# Designing a minibinder for an EssD-like domain

The target is the Type VII secretion system protein EssD-like domain-containing protein from Pseudomonadota.

Target sequence: MIDYREPLNAILPRLSRESAPQCFRDKVGPLLVALWAHDYARGVPACELLETSDAGFSYLFDVAAERLVAAWGLSRGKNHESRAVIATRMKGHPLGNSGRYHRGHAIAHTLGGRTDINLVPQLGKINSGPFRALERKAVSHPGALYFTYWRYGRGVSQVPVAVEQGLLCPGEIACTFELNSFEN

Starting binder: MKLEDIEIKLKIFEDENGNLLVMVVFRDKNTGKAIYFVVLIPKYKRDEFDPEKFYEEYKEKFYEKVEERLLR

Predicted complex (target, then binder):
């Protein structure tokens, strides 16, 4: 598990509500990418990671392994777009719905996450309880920075072994950070 | 699309075990898309690692990948 709190403690205590959106983009995002790339490279010592965006969220994708490493972005509140419009594009991650894994959203549909690059093989049991609760909290806090980091075992399996889920909420006095970790 | 619109950065970090994380980052200034070439250099090979030679060796290979991934 990545130790997010120590690096973030250098940034978050000085964060004001007014400066939070730019700080999340200019400082926190790049810091998170460095943490993720470092942790990921321990299992994949030479890799090519694509950073791209879709629907206002950023994605870090391992091109050769064809698997999502991380997704992040600012909440804009609840997404009201119909899932049926998106569902016709529910072409799975390369594995699709096979065995006990489902096509999970790295960024929740209710936050505005779409399909394709955003889909990850995820155990159904993770898609409830604390994972969903933090997604709902992100939906109710526009301007909060939400992320998921998908950890893999050694090799090139497209099924993550764990997910680390985070939410940074700017407050009037201080930015809060909530972190969940799940075995997948 | 032109390579002059691509920002290039070399980032090197040492981890807690003495390994070097080397990232060459190519970012399209117009779209914000980026490609990261990431290599973890083990501690016992650090003295043999030359960042400038690494960048120059991979530069031409990077340009092919940059055109394919960022400029299409």

Every structure and effect described here is a computed prediction, and none rests on binding measurements.

## The paired strands

What does A34->L do, given that binder A34, in the third strand, makes a backbone hydrogen bond with target E51? Predicted binding is much weaker than for the parent sequence (the best design so far), which stays as it is. No reliable bound structure emerges; leucine may be too bulky where the backbones meet.

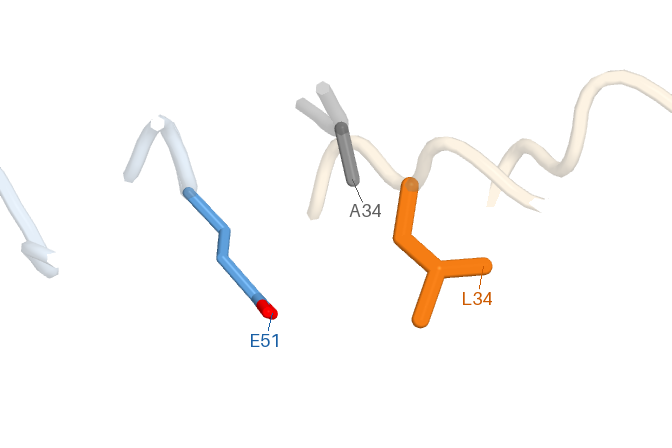
A34->L near target E51, with the old side chain gray, the new one orange and target residues blue. Dashes in these pictures mark polar contacts in a single prediction; a bond that most other predictions lack is treated as absent in the text.

Binder Y36 packs against target V33, L49, E51 and L60, pairs with the L49 backbone and hydrogen bonds to E51. How does Y36->W fare? It comes out far behind in the prediction. Tryptophan keeps the hydrogen bonds and reaches target A37, but loses packing on E51 and L60, while binder D15 and L21 leave target H38. The larger ring probably shifts the fit.

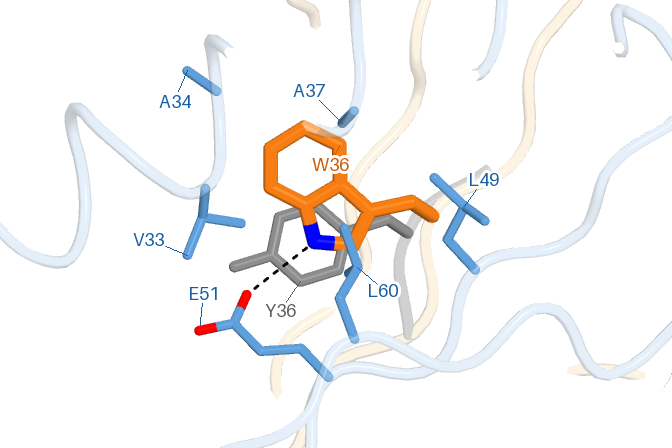
Y36->W with target V33, A34, A37, L49, E51 and L60.

What follows from V38->Y, where the binder's valine pairs with the backbone of target C47 and packs on C47 and L49? The predicted effect is strongly negative. The complex cannot be modelled with confidence, perhaps because this site lacks room for a ring.

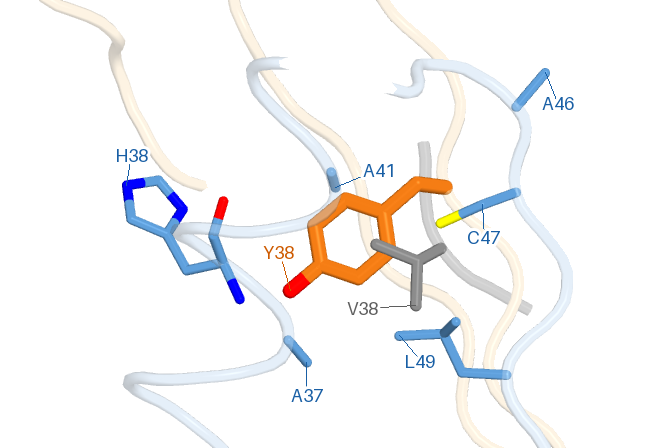
V38->Y with target A37, H38, A41, A46, C47 and L49.

How does Y36->Q affect the binder position that lies against target V33, L49, E51 and L60? It is predicted to diminish binding greatly, and leaves the binder's placement uncertain. Glutamine can hydrogen bond, but probably covers this largely nonpolar patch poorly.

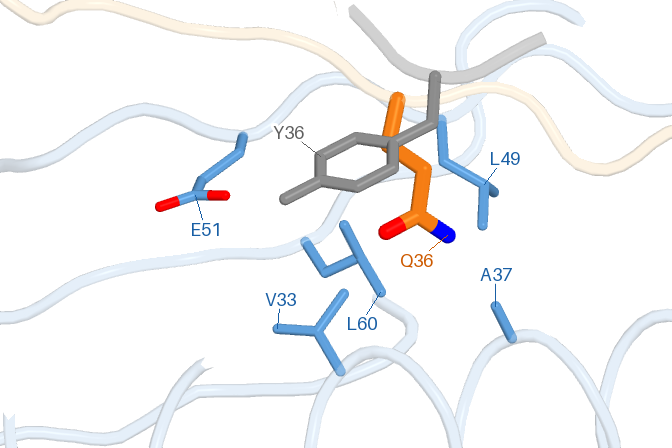
Y36->Q laid onto the parent's pose, with target V33, A37, L49, E51 and L60.

## The binder's second helix

Binder R69 forms a salt bridge with target E48. What happens with R69->F? Predicted binding is improved, and this variant becomes the parent sequence. Phenylalanine gives up the salt bridge and packs on target L50 and V63. Covering these hydrophobic side chains may be worth more than an exposed charge pair, especially as binder K65 also pairs with E48.

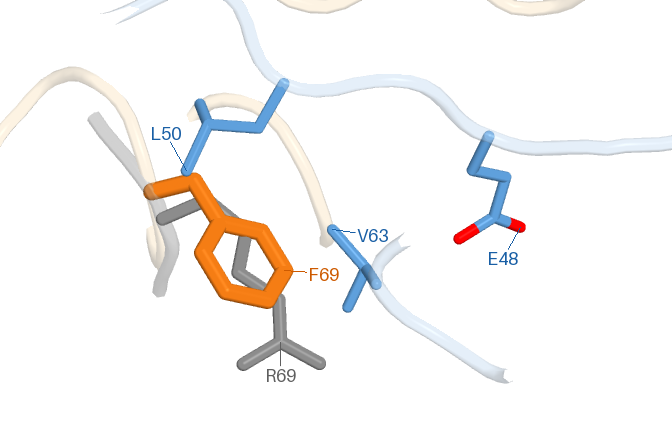
R69->F with target E48, L50 and V63.

## Along the third strand and its neighbor

What is the effect of A34->V at the binder's backbone link to target E51? Predicted binding is reduced, so alanine stays. Valine keeps that link and packs on E51, but binder R27 loses its salt bridge to the same glutamate. Together with the leucine trial, this suggests that larger side chains crowd the site.

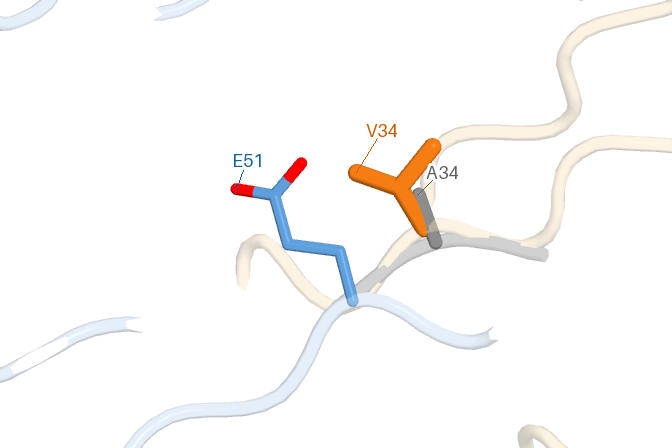
A34->V beside target E51.

Binder K33 rests against target T52. How does K33->Y compare? It is predicted to diminish binding sharply and is dropped. Tyrosine still touches T52, while binder F69 loses target V63. These modest differences do not explain so large an effect.

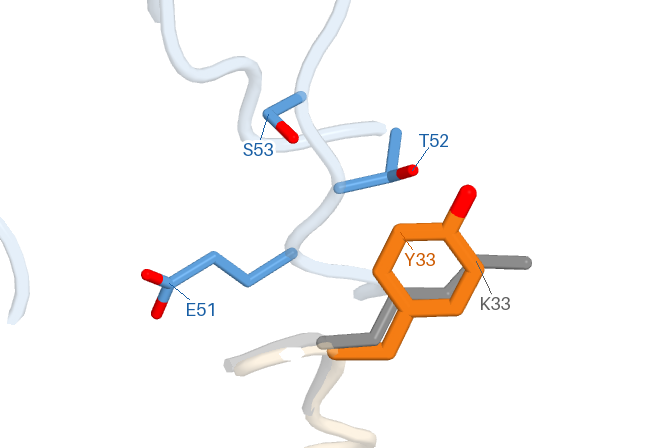
K33->Y with target E51, T52 and S53.

What about L40->I, where the binder's leucine packs on target A41, R42 and P45 and pairs with the P45 backbone? The predicted effect is negative, and leucine is kept. Isoleucine misses R42, and the hydrogen bond from binder D15 to target H38 disappears, although binder K61 gains a salt bridge to target E48. Branching nearer the backbone may fit less well against the end of the target helix.

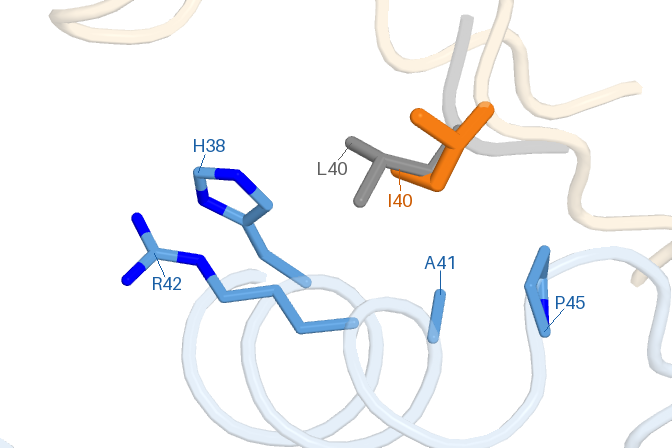
L40->I with target H38, A41, R42 and P45.

In the current parent, binder I35 only grazes target L49. What does I35->L bring? Predicted binding is stronger, and the replacement joins F69 in the parent sequence. Leucine packs on target L50. Since the two side chains are isomers, the gain probably comes from shape, with leucine branching farther out where it can meet L50.

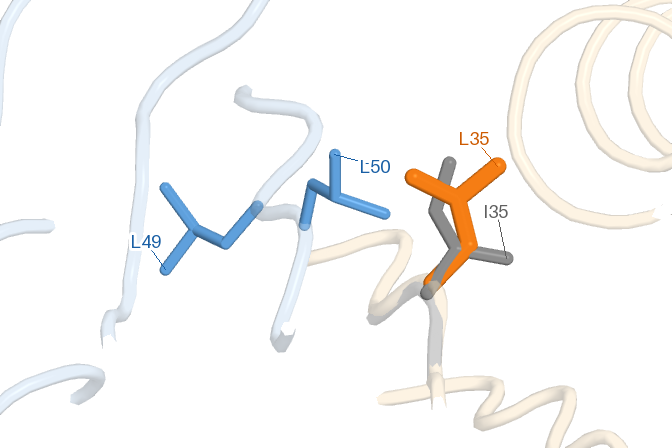
I35->L with target L49 and L50.

Binder M23, in the second strand, makes only faint contact with target A37. How does M23->F turn out? It comes out behind in the prediction and is set aside. The ring packs on target A37 and A41, but binder D15 and L21 lose target H38, which binder F13 now touches. The added bulk seems to displace the binder along the helix, so new contacts come at the cost of existing ones.

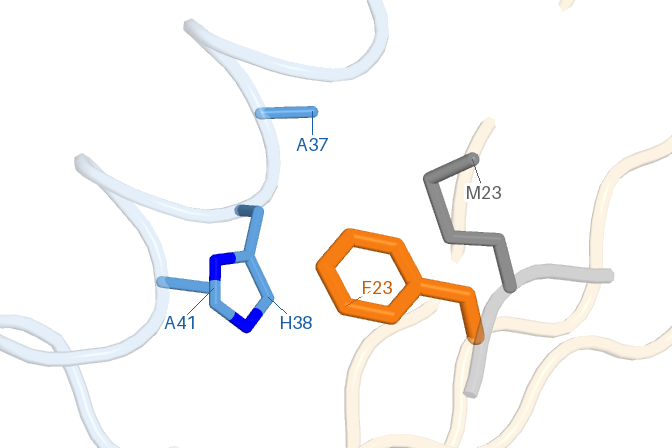
M23->F with target A37, H38 and A41.

## The patch around target L49

With F69 and L35 in place, what does Y36->W do to the binder's contacts with target V33, L49, E51 and L60? Predicted binding is again weaker, though by less than before. Tryptophan once more trades packing on E51 and L60 for target A37. Binder D15 also loses target H38, and binder V38 loses L49. The repeat suggests that the ring's shape is a poor match in either background.

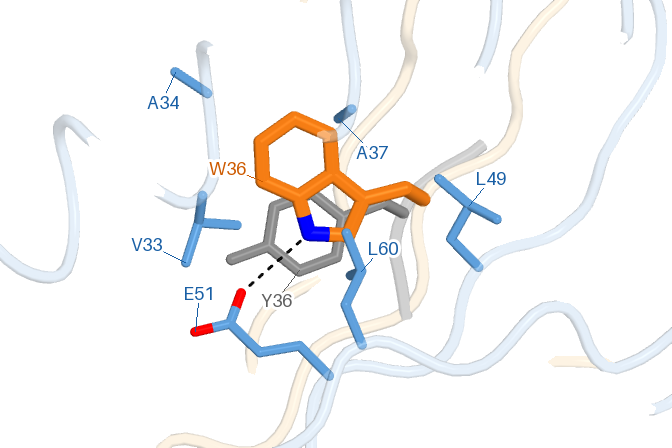
Y36->W with target V33, A34, A37, L49, E51 and L60.

The same binder tyrosine hydrogen bonds to the acidic target E51. What does Y36->R do? Predicted binding is greatly reduced. Arginine forms a salt bridge with E51 and keeps L49, but leaves V33 and L60. Binder D15 and E16 also lose their links to target H38 and R42. A charge pair apparently cannot make up for the ring's hydrophobic packing.

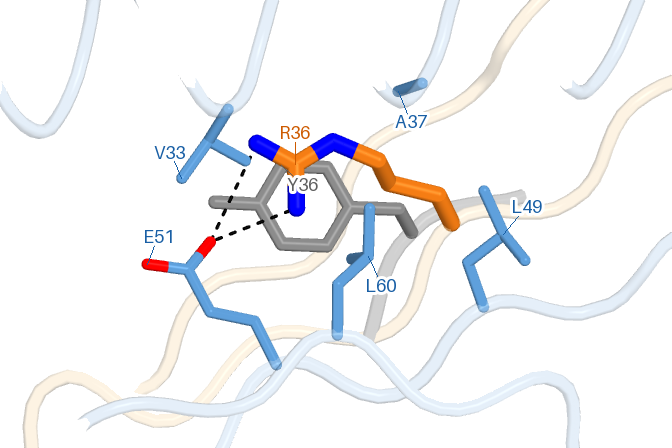
Y36->R with target V33, A37, L49, E51 and L60.

## Around target E48 and E51

Binder K65 packs against target E48 and forms a salt bridge with it. What comes of K65->R? Predicted binding is essentially unchanged, and the parent keeps lysine. Arginine makes the same contacts, and binder L35 now also touches E48. Either long, positive side chain appears to serve.

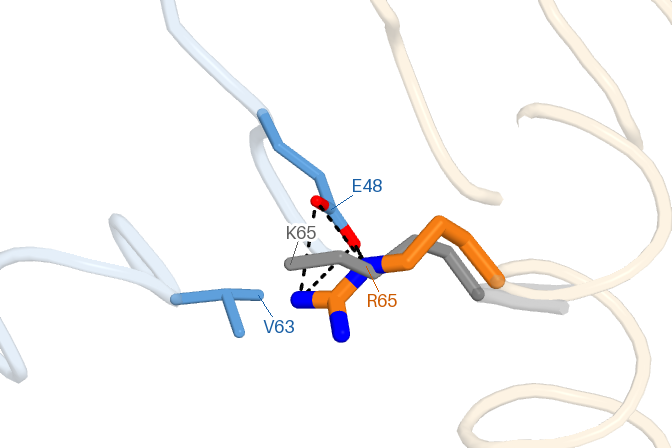
K65->R with target E48 and V63.

Binder F37 also lies against target E48. How does F37->Y perform? It is predicted to diminish binding and is not carried forward. Tyrosine still packs on E48, and binder F69 picks up target L50, so the contacts offer no clear explanation. The added hydroxyl may be costly to bury without a partner.

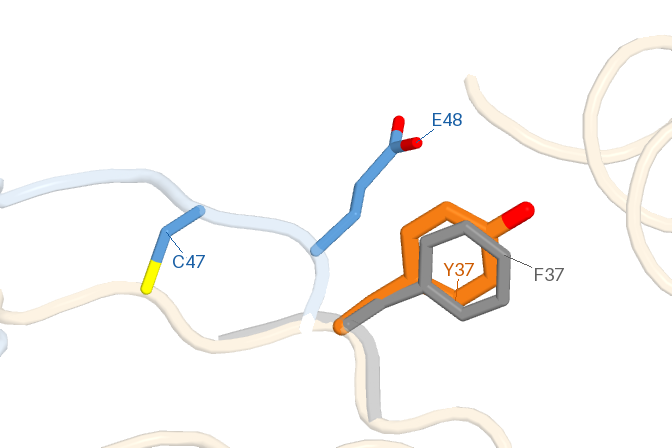
F37->Y with target C47 and E48.

What does Y36->M do in place of the binder ring that spans target V33, L49, E51 and L60? The predicted effect is negative, so tyrosine remains. Methionine holds V33 and L49 and keeps the backbone pairing, but loses L60 and all contact with E51. Hydrophobicity alone seems insufficient: of the residues tried here, only tyrosine is seen to reach L60 while hydrogen bonding to E51.

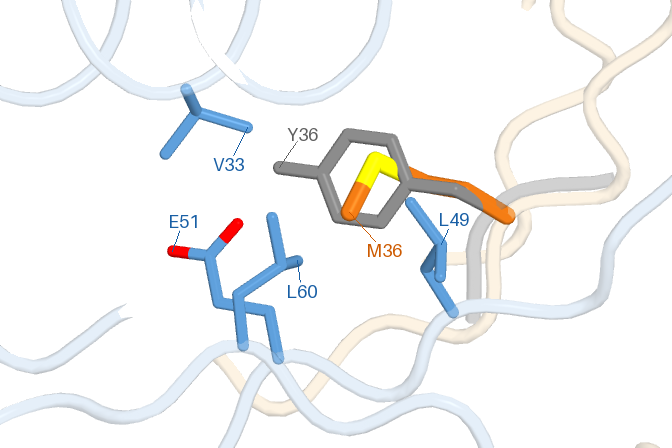
Y36->M with target V33, L49, E51 and L60.

## What the target wants

The best design carries R69->F/I35->L. Its predicted binding is much stronger than that of the starting binder, and its interface is modelled with confidence.

Best design: MKLEDIEIKLKIFEDENGNLLVMVVFRDKNTGKALYFVVLIPKYKRDEFDPEKFYEEYKEKFYEKVEEFLLR

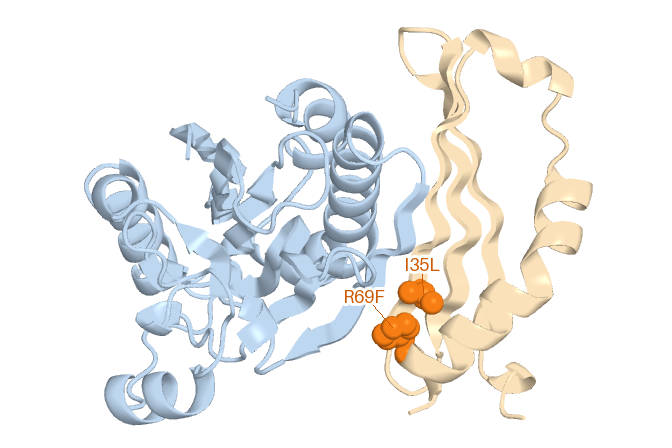
The final complex, with the target pale blue, the binder pale orange and side chains that differ from the start as orange spheres.

The predictions favor a binder strand whose positions 34, 36, 38 and 40 pair with the backbone of target E51, L49, C47 and P45. Along it, they prefer small alanine at 34, tyrosine at 36, compact valine at 38 and leucine at 40, with lysine at 33 and phenylalanine at 37 retained.

They also favor hydrophobic cover for target L50 and V63, supplied by binder L35 and F69, and either lysine or arginine at binder position 65 opposite target E48. The best design keeps the salt bridges from binder E16 to target R42 and from binder R27 to target E51, along with the contacts of binder D15 and L21 with target H38.

The predictions argue against added bulk at binder positions 23, 34 and 38, and against trading the tyrosine at 36 for a larger ring or a flexible chain. Loss of the hydrogen bond between binder D15 and target H38 recurs among variants with weaker predicted binding, so a new contact is best judged by what it displaces.